# Mutants of a minibinder against a DUF2288 domain-containing protein

The target was a DUF2288 domain-containing protein from a Cellvibrionales bacterium.

Target sequence: MNDNMLDNIYEQTSKIAWRELARFFAGGKVLLVDNSLNLVEVAAAVSSDSTKVVSQWVGANQLAAVSDEQALDWHQKDEHLWAVVTAPWVLVQLIKKQ

Starting binder sequence: SRARRVILRLMIKTLLRRIRKRKRKAREAGDRELERRLEELERRIEENADSMTEEEFEAFVEEFEEIIREFRRRARRRR

Folding the sequences together gives this model.
């Protein structure tokens, strides 16, 4: 993984309404990245088949599926998230608000 | 790839959890037909979990969603 790959992924990352992701959630394609992780770095690791670190994140629940309850809550609140595609998955991360 | 299989296994487990939750709700509501349909789907997923492709996973998710839509339509007609 190199800085050029990370810059490209950063440029492809977008803010999007959860409601725009409904079809991907229905297809079982959405992964939630915990805010303790860097979304761009996670996308890069998935894209480069970095099995050890992906396994560690899944085991720690830092890379996880979106639950039905969470999806409903985000829909009702018109939540917006950072999103990046690592086909066939869509990785999302909550936007930090302070 | 192996990282994609790790992720797929996570997503299969999540689908099974979703199915089991809806199965419990169907049982509590006395909807035996829905419960039976979900039990059959659950078994089929469990039987294929180790060999399931991403395309097969997507098809199972679509089947689950269609089952839920079908039974919601039936419930609305009874009201």
């Amino acid at each position: 993984m190199n800085d050029n790959m990370l810059d490209n992924i950063y440029e492809q990352t977008s803010k999007i309404a959860w409601r725009e992701l409904a079809r991907f959630f229905a297809g079982g394609k959405v992964l939630l990245v915990d805010n303790s992780l860097n979304l761009v770095e996670v996308a890069a690791a998935v894209s480069s088949d970095s099995t050890k670190v992906v396994s560690q994140w899944v085991g720690a629940n830092q890379l996880a599926a979106v639950s039905d309850e969470q999806a409903l809550d985000w829909h009702q609140k018109d939540e917006h998230l950072w999103a990046v595609v690592t086909a066939p998955w869509v990785l999302v991360q909550l936007i930090k608000k302070q | 790839s192996r990282a994609r299989r790790v992720i797929l296994r996570l997503m299969i487990k999540t689908l099974l959890r979703r199915i089991r939750k809806r199965k419990r709700k169907a049982r509590e509501a006395g909807d035996r037909e829905l419960e039976r349909r979900l039990e059959e789907l659950e078994r089929r997923i469990e039987e294929n979990a180790d060999s399931m492709t991403e395309e097969e996973f997507e098809a199972f998710v679509e089947e689950f969603e269609e089952i839920i839509r079908e039974f919601r339509r039936r419930a609305r007609r009874r009201r």

All structures and changes in binding described here were predicted by computation, and none was measured.

## The N-terminus and the periphery of the interface

The first mutant was R2K+E65M. The binder's Arg2, in helix 1, made a backbone hydrogen bond to target Asp49 and lay against Thr51, while Glu65, in helix 3, grazed target Ala26. The pair was predicted to stabilize the complex and became the parent sequence. Lys2 and Met65 made the same contacts as their predecessors, so the contacts did not explain the gain, and neither mutation could be credited alone.

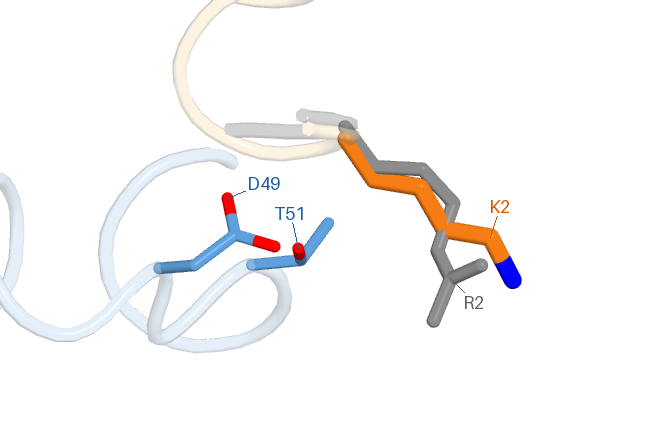
R2K beside target Asp49 and Thr51, with the old side chain in gray, the new one in orange and target residues in blue. Throughout, dashed lines are the polar contacts of just the one model drawn; only those that persist from model to model count as bonds in the text.

K21F replaced a helix 1 lysine that formed a salt bridge with target Glu69. The modelled interaction got weaker, and the mutation was dropped. The mutant could not be placed reliably on the target, but losing the positive partner of an acidic residue was a plausible cause.

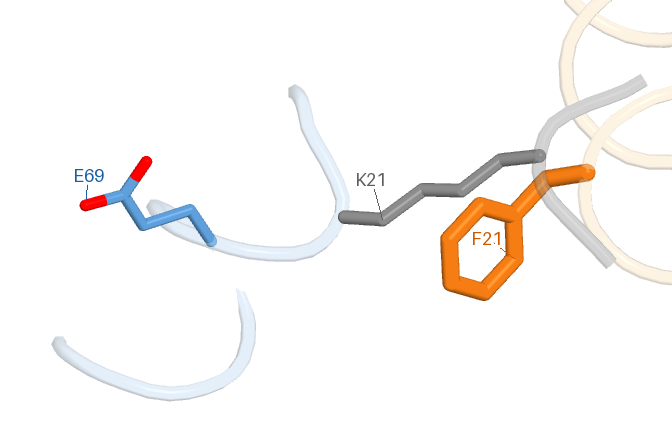
K21F with target Glu69.

R76A shortened a helix 3 arginine that had no lasting contact with the target. Predicted binding was essentially unchanged, and the parent sequence was retained. Ala76 also stayed clear of the target, and although Met65 settled against target Ala26, position 76 appeared to contribute little.

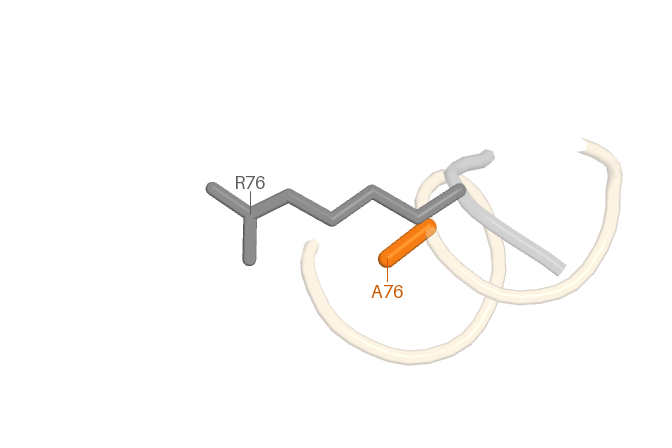
R76A, with no target residue near enough to be drawn.

M65F put an aromatic ring where the binder's methionine brushed target Ala26. This mutant underperformed in silico and was set aside. Phe65 made fuller contact with Ala26, and binder Arg18 reached target Phe25, so added contact did not account for the result. A rigid ring may have suited this edge less well than a flexible chain.

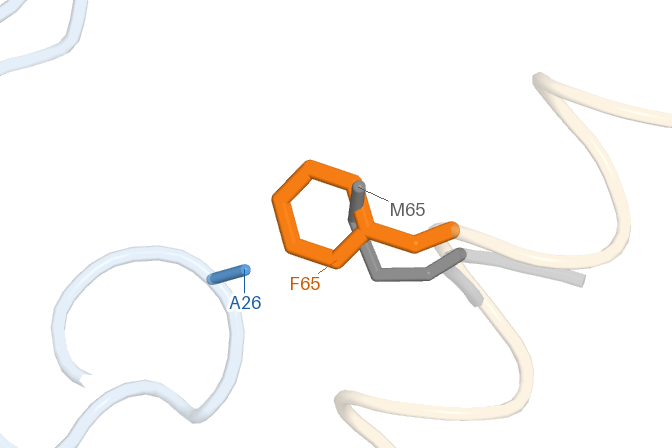
M65F next to target Ala26.

A3G+E58D altered both interface helices. The binder's Ala3 made backbone hydrogen bonds to target Asp49 and Thr51 and nestled against those residues and Val54, while Glu58 lay along target Lys29 in a salt bridge. By the model, the double mutant was far less likely to bind, and it was discarded. No dependable pose emerged. Glycine removes a methyl group and loosens a helix, and aspartate has a shorter reach than glutamate, so either mutation or both could have been responsible.

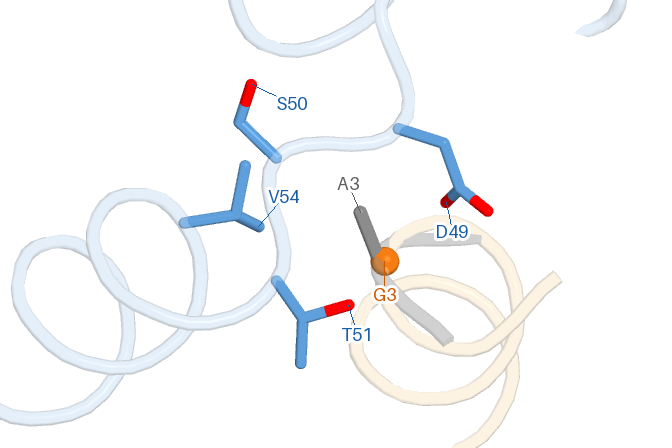
A3G among target Asp49, Ser50, Thr51 and Val54.

## The start of helix 1

R4N changed a binder arginine that only skimmed target Asp49, Ala87 and Pro88. The modelled interaction got much stronger, and R4N joined R2K+E65M in the parent sequence. Asn4 formed a hydrogen bond to target Trp89, and binder Leu8 came to rest against the same tryptophan. A short polar side chain probably fitted here because it could make a defined bond without crowding the site.

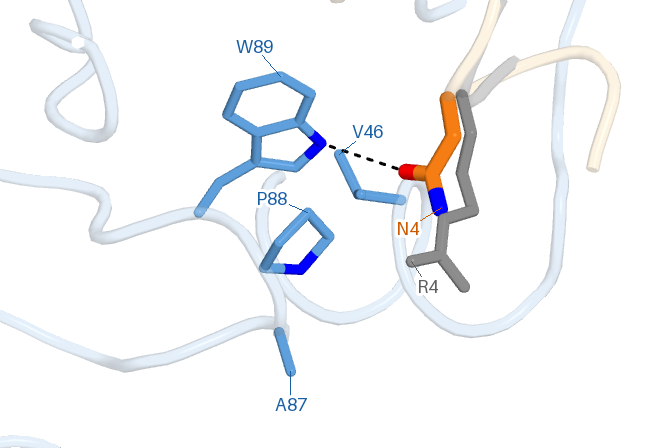
R4N with target Val46, Ala87, Pro88 and Trp89.

S1F replaced the binder's N-terminal serine, which sat against target Asp49 and hydrogen-bonded to it. The mutation was expected to hurt binding severely and was not kept. The position of the mutant on the target was uncertain. Phenylalanine has no hydroxyl to offer the aspartate, and its bulk may also have been hard to accommodate.

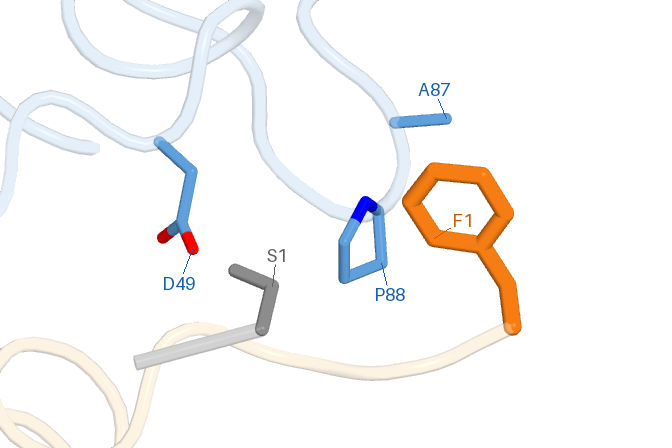
S1F laid onto the pose of the parent sequence, with target Asp49, Ala87 and Pro88.

S1E placed an acidic side chain at the same serine, the partner of target Asp49. It was predicted to destabilize the complex, so Ser1 stayed. Glu1 lost the contact with Asp49 and made a backbone hydrogen bond to target Thr51 instead. Charge repulsion may have contributed, and both substitutions suggested that Asp49 preferred a small hydrogen-bond donor beside it.

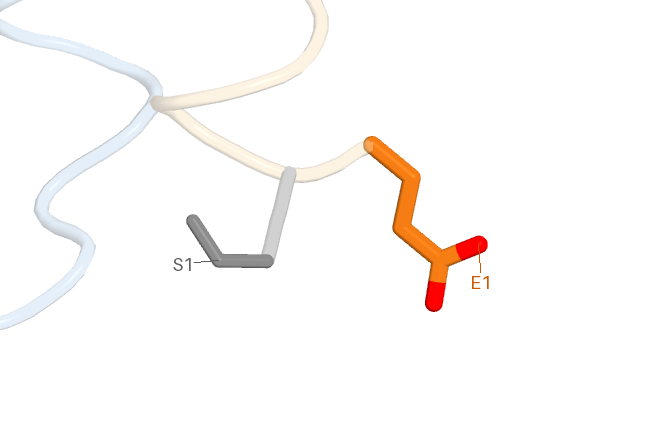
S1E with the old binder laid onto the new pose, and no target residue close enough to be shown.

## The hydrophobic face and the Pro88–Trp89 patch

L10F enlarged a helix 1 leucine that rested on target Val58 and Ala64. The mutant performed about as well as the parent sequence in silico and was not adopted. Phe10 kept both partners. In helix 3, binder Glu58, Val61 and Met65 gained contacts with target Gly27, Gly28 and Ala26, respectively, while in helix 1 Val6 lost target Val58 and Met11 lost Gly28. The site seemed to accept the ring through small adjustments that roughly cancelled.

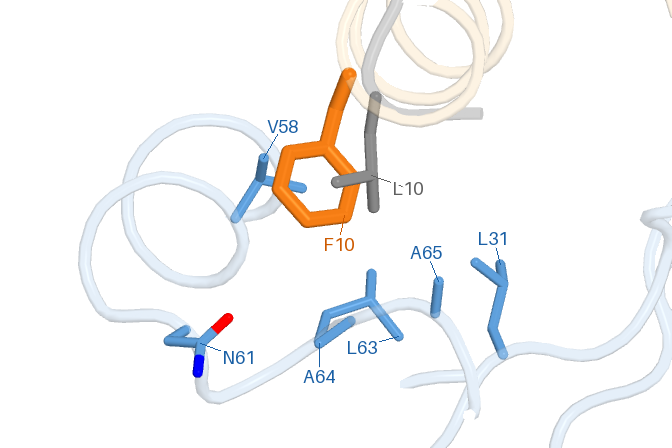
L10F surrounded by target Leu31, Val58, Asn61, Leu63, Ala64 and Ala65.

M11F changed the neighbouring binder methionine, which fitted against target Gly28, Ala65 and Trp89. The modelled interaction became far weaker, and Met11 was retained. Phe11 kept those partners and added target Lys29, Val30 and Leu31, while binder Asn4 and Arg18 gained packing with target Trp89 and Asp68, respectively. However, binder Ile7 lost contact with target Leu63, and Leu8 with Trp89. The ring probably displaced neighbouring side chains that the flexible methionine had left well seated.

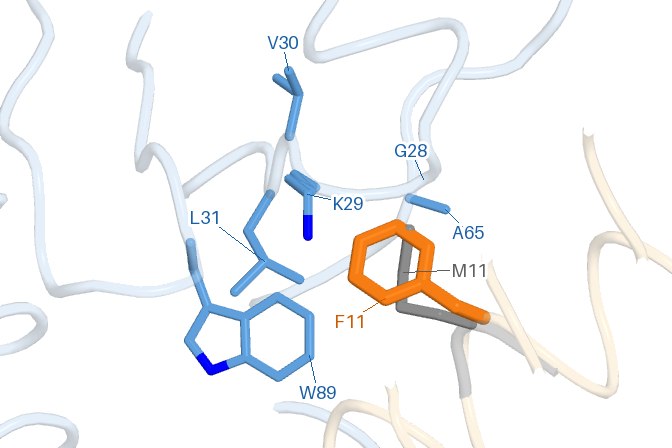
M11F with target Gly28, Lys29, Val30, Leu31, Ala65 and Trp89.

N4Y exchanged the binder asparagine that hydrogen-bonded to target Trp89. The mutant was less likely to bind, by the model, and Asn4 remained. Tyr4 lay against target Pro88 and Trp89 but did not make the hydrogen bond. Since both arginine and tyrosine fared worse than asparagine, a compact polar group appeared more valuable here than a large surface.

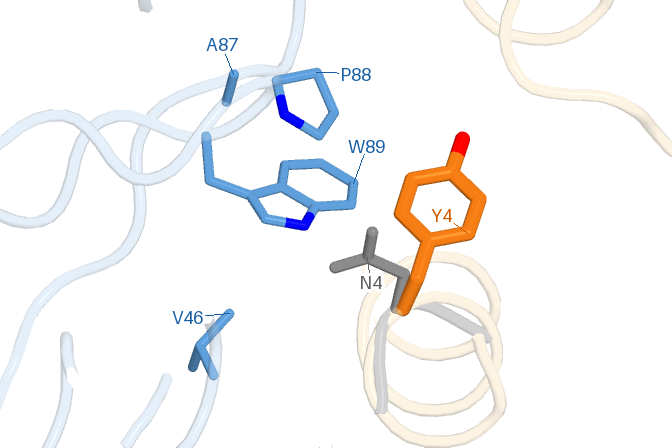
N4Y near target Val46, Ala87, Pro88 and Trp89.

E54L replaced a helix 3 glutamate that leaned on target Pro88. This mutant outperformed the parent sequence in silico and took its place, now carrying R2K+R4N+E54L+E65M. Leu54 touched the same proline. The likely benefit lay in the chemistry of the contact, since a proline ring is nonpolar and leucine can cover it without the cost of shielding a charge from water.

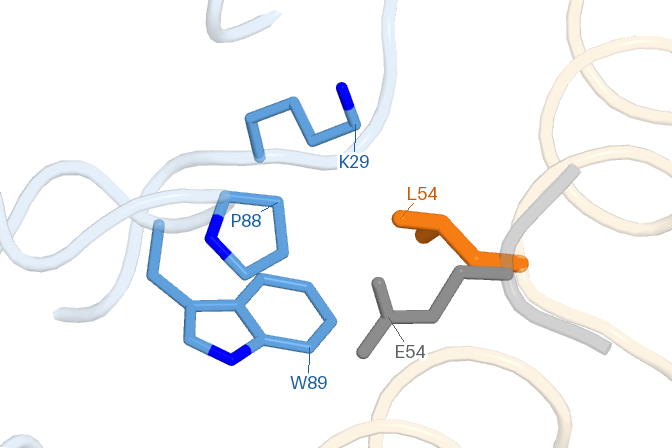
E54L with target Lys29, Pro88 and Trp89.

## Along helix 1 and in the loop before helix 3

T14A trimmed a helix 1 threonine that contacted target Ala65. It was expected neither to help nor to hurt appreciably, and the parent sequence stood. Ala14 made only glancing contact with Ala65, while binder Arg18 picked up target Phe25. The threonine contact may have been minor, or its loss may have been offset.

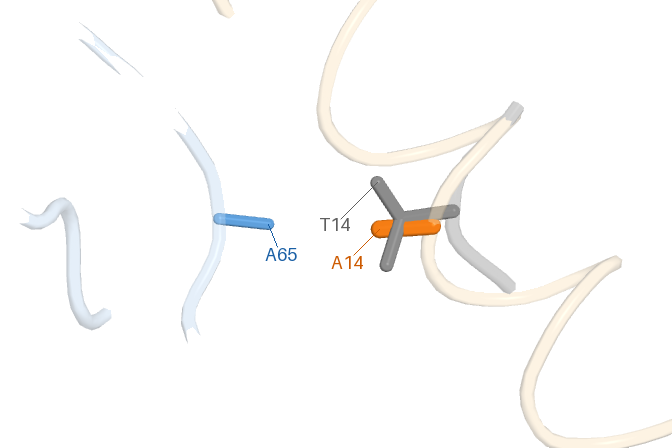
T14A opposite target Ala65.

R18Y replaced the helix 1 arginine that lay against target Asp68 and formed a salt bridge with it. The mutation was predicted to destabilize the complex strongly and was rejected. Tyr18 still touched Asp68 and hydrogen-bonded to the backbone of target Val66, but this neutral bond apparently could not replace the charge pair. As with K21F, an aromatic residue seemed a poor match for this acidic stretch of the target.

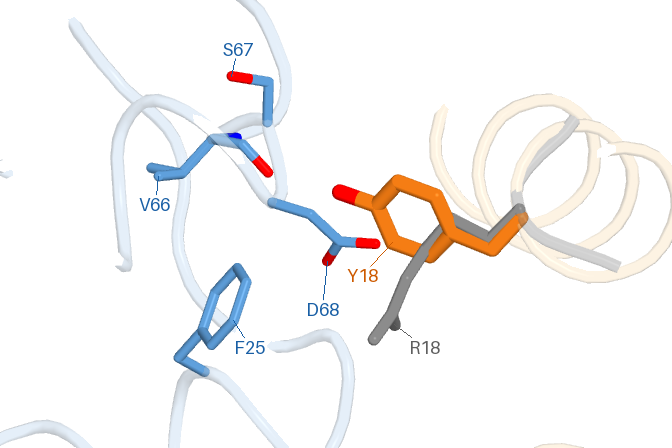
R18Y with target Phe25, Val66, Ser67 and Asp68.

D50A removed a charge from the binder loop before helix 3, where the aspartate had no persistent target partner. The modelled interaction stayed about level, and the mutation was not carried forward. Ala50 made no stable contact either, consistent with a position outside the interface.

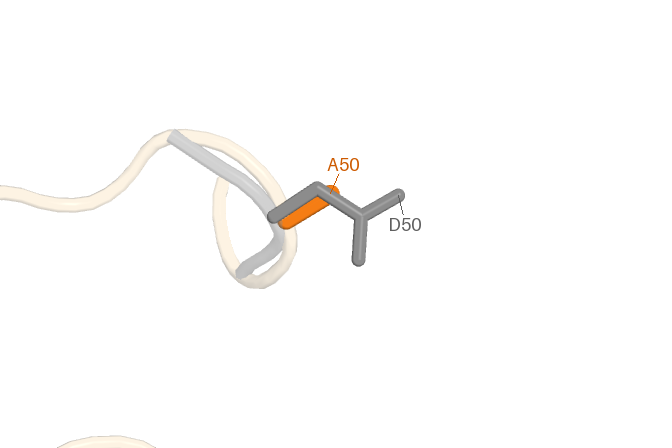
D50A, with no target residue within drawing range.

L8N made a helix 1 leucine polar, at a position that was in light contact with target Trp89 in the parent sequence. The mutant underperformed by a wide margin in silico, and Leu8 was kept. Asn8 touched Trp89 just as lightly, and binder Leu54 gained contact with that residue, so the contacts did not explain the size of the loss. Asparagine may have weakened the helix or disturbed the nonpolar surroundings of the tryptophan.

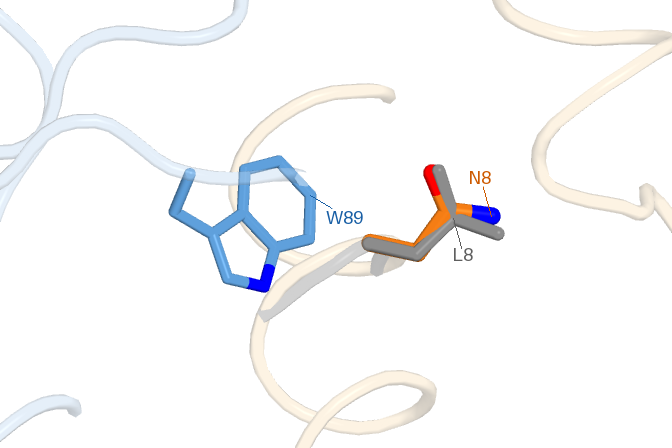
L8N beside target Trp89.

## The complex and the preferences of the target

The best design carried R2K+R4N+E54L+E65M. Its interface was modelled with confidence, and it was predicted to bind far better than the starting binder.

Final binder sequence: SKANRVILRLMIKTLLRRIRKRKRKAREAGDRELERRLEELERRIEENADSMTLEEFEAFVEEFMEIIREFRRRARRRR

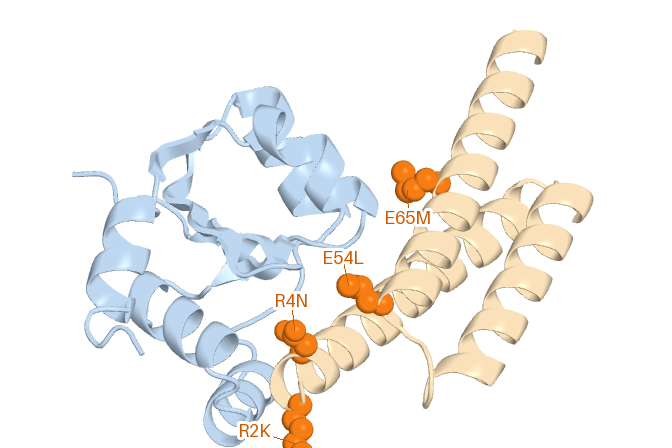
The whole final complex, with the target in pale blue, the binder in pale orange and the side chains that differ from the start as orange spheres.

The predictions favored a first helix with polar anchors on either side of a nonpolar middle. At its start, they favored a small hydrogen-bond donor, Ser1, at target Asp49 and a short amide, Asn4, at Trp89, with the backbone of Lys2 and Ala3 bonding to the target's Asp49–Thr51 segment. In the middle, binder Val6, Ile7, Leu10 and Met11 covered a surface that included target Leu31, Val46, Val54, Val58, Ala64, Ala65 and Trp89. Leucine was preferred at binder position 8 and flexible methionine at 11, whereas position 10 tolerated phenylalanine and position 14 alanine. Further along, the predictions favored positive side chains, Arg18 and Lys21, opposite target Asp68 and Glu69.

On helix 3, nonpolar Leu54 was favored over glutamate at target Pro88. Binder Phe57 and Val61 covered target Gly28 and Gly27, and Glu58 paired with Lys29, although none of these was tested alone. Binder positions 50 and 76 accepted alanine with little predicted effect.

The predictions argued against aromatic residues at binder positions 1, 4, 11, 18, 21 and 65, an acid at position 1, asparagine at position 8, and the A3G+E58D combination. They favored side chains matched to the target in size and chemistry over ones that merely touched more of it.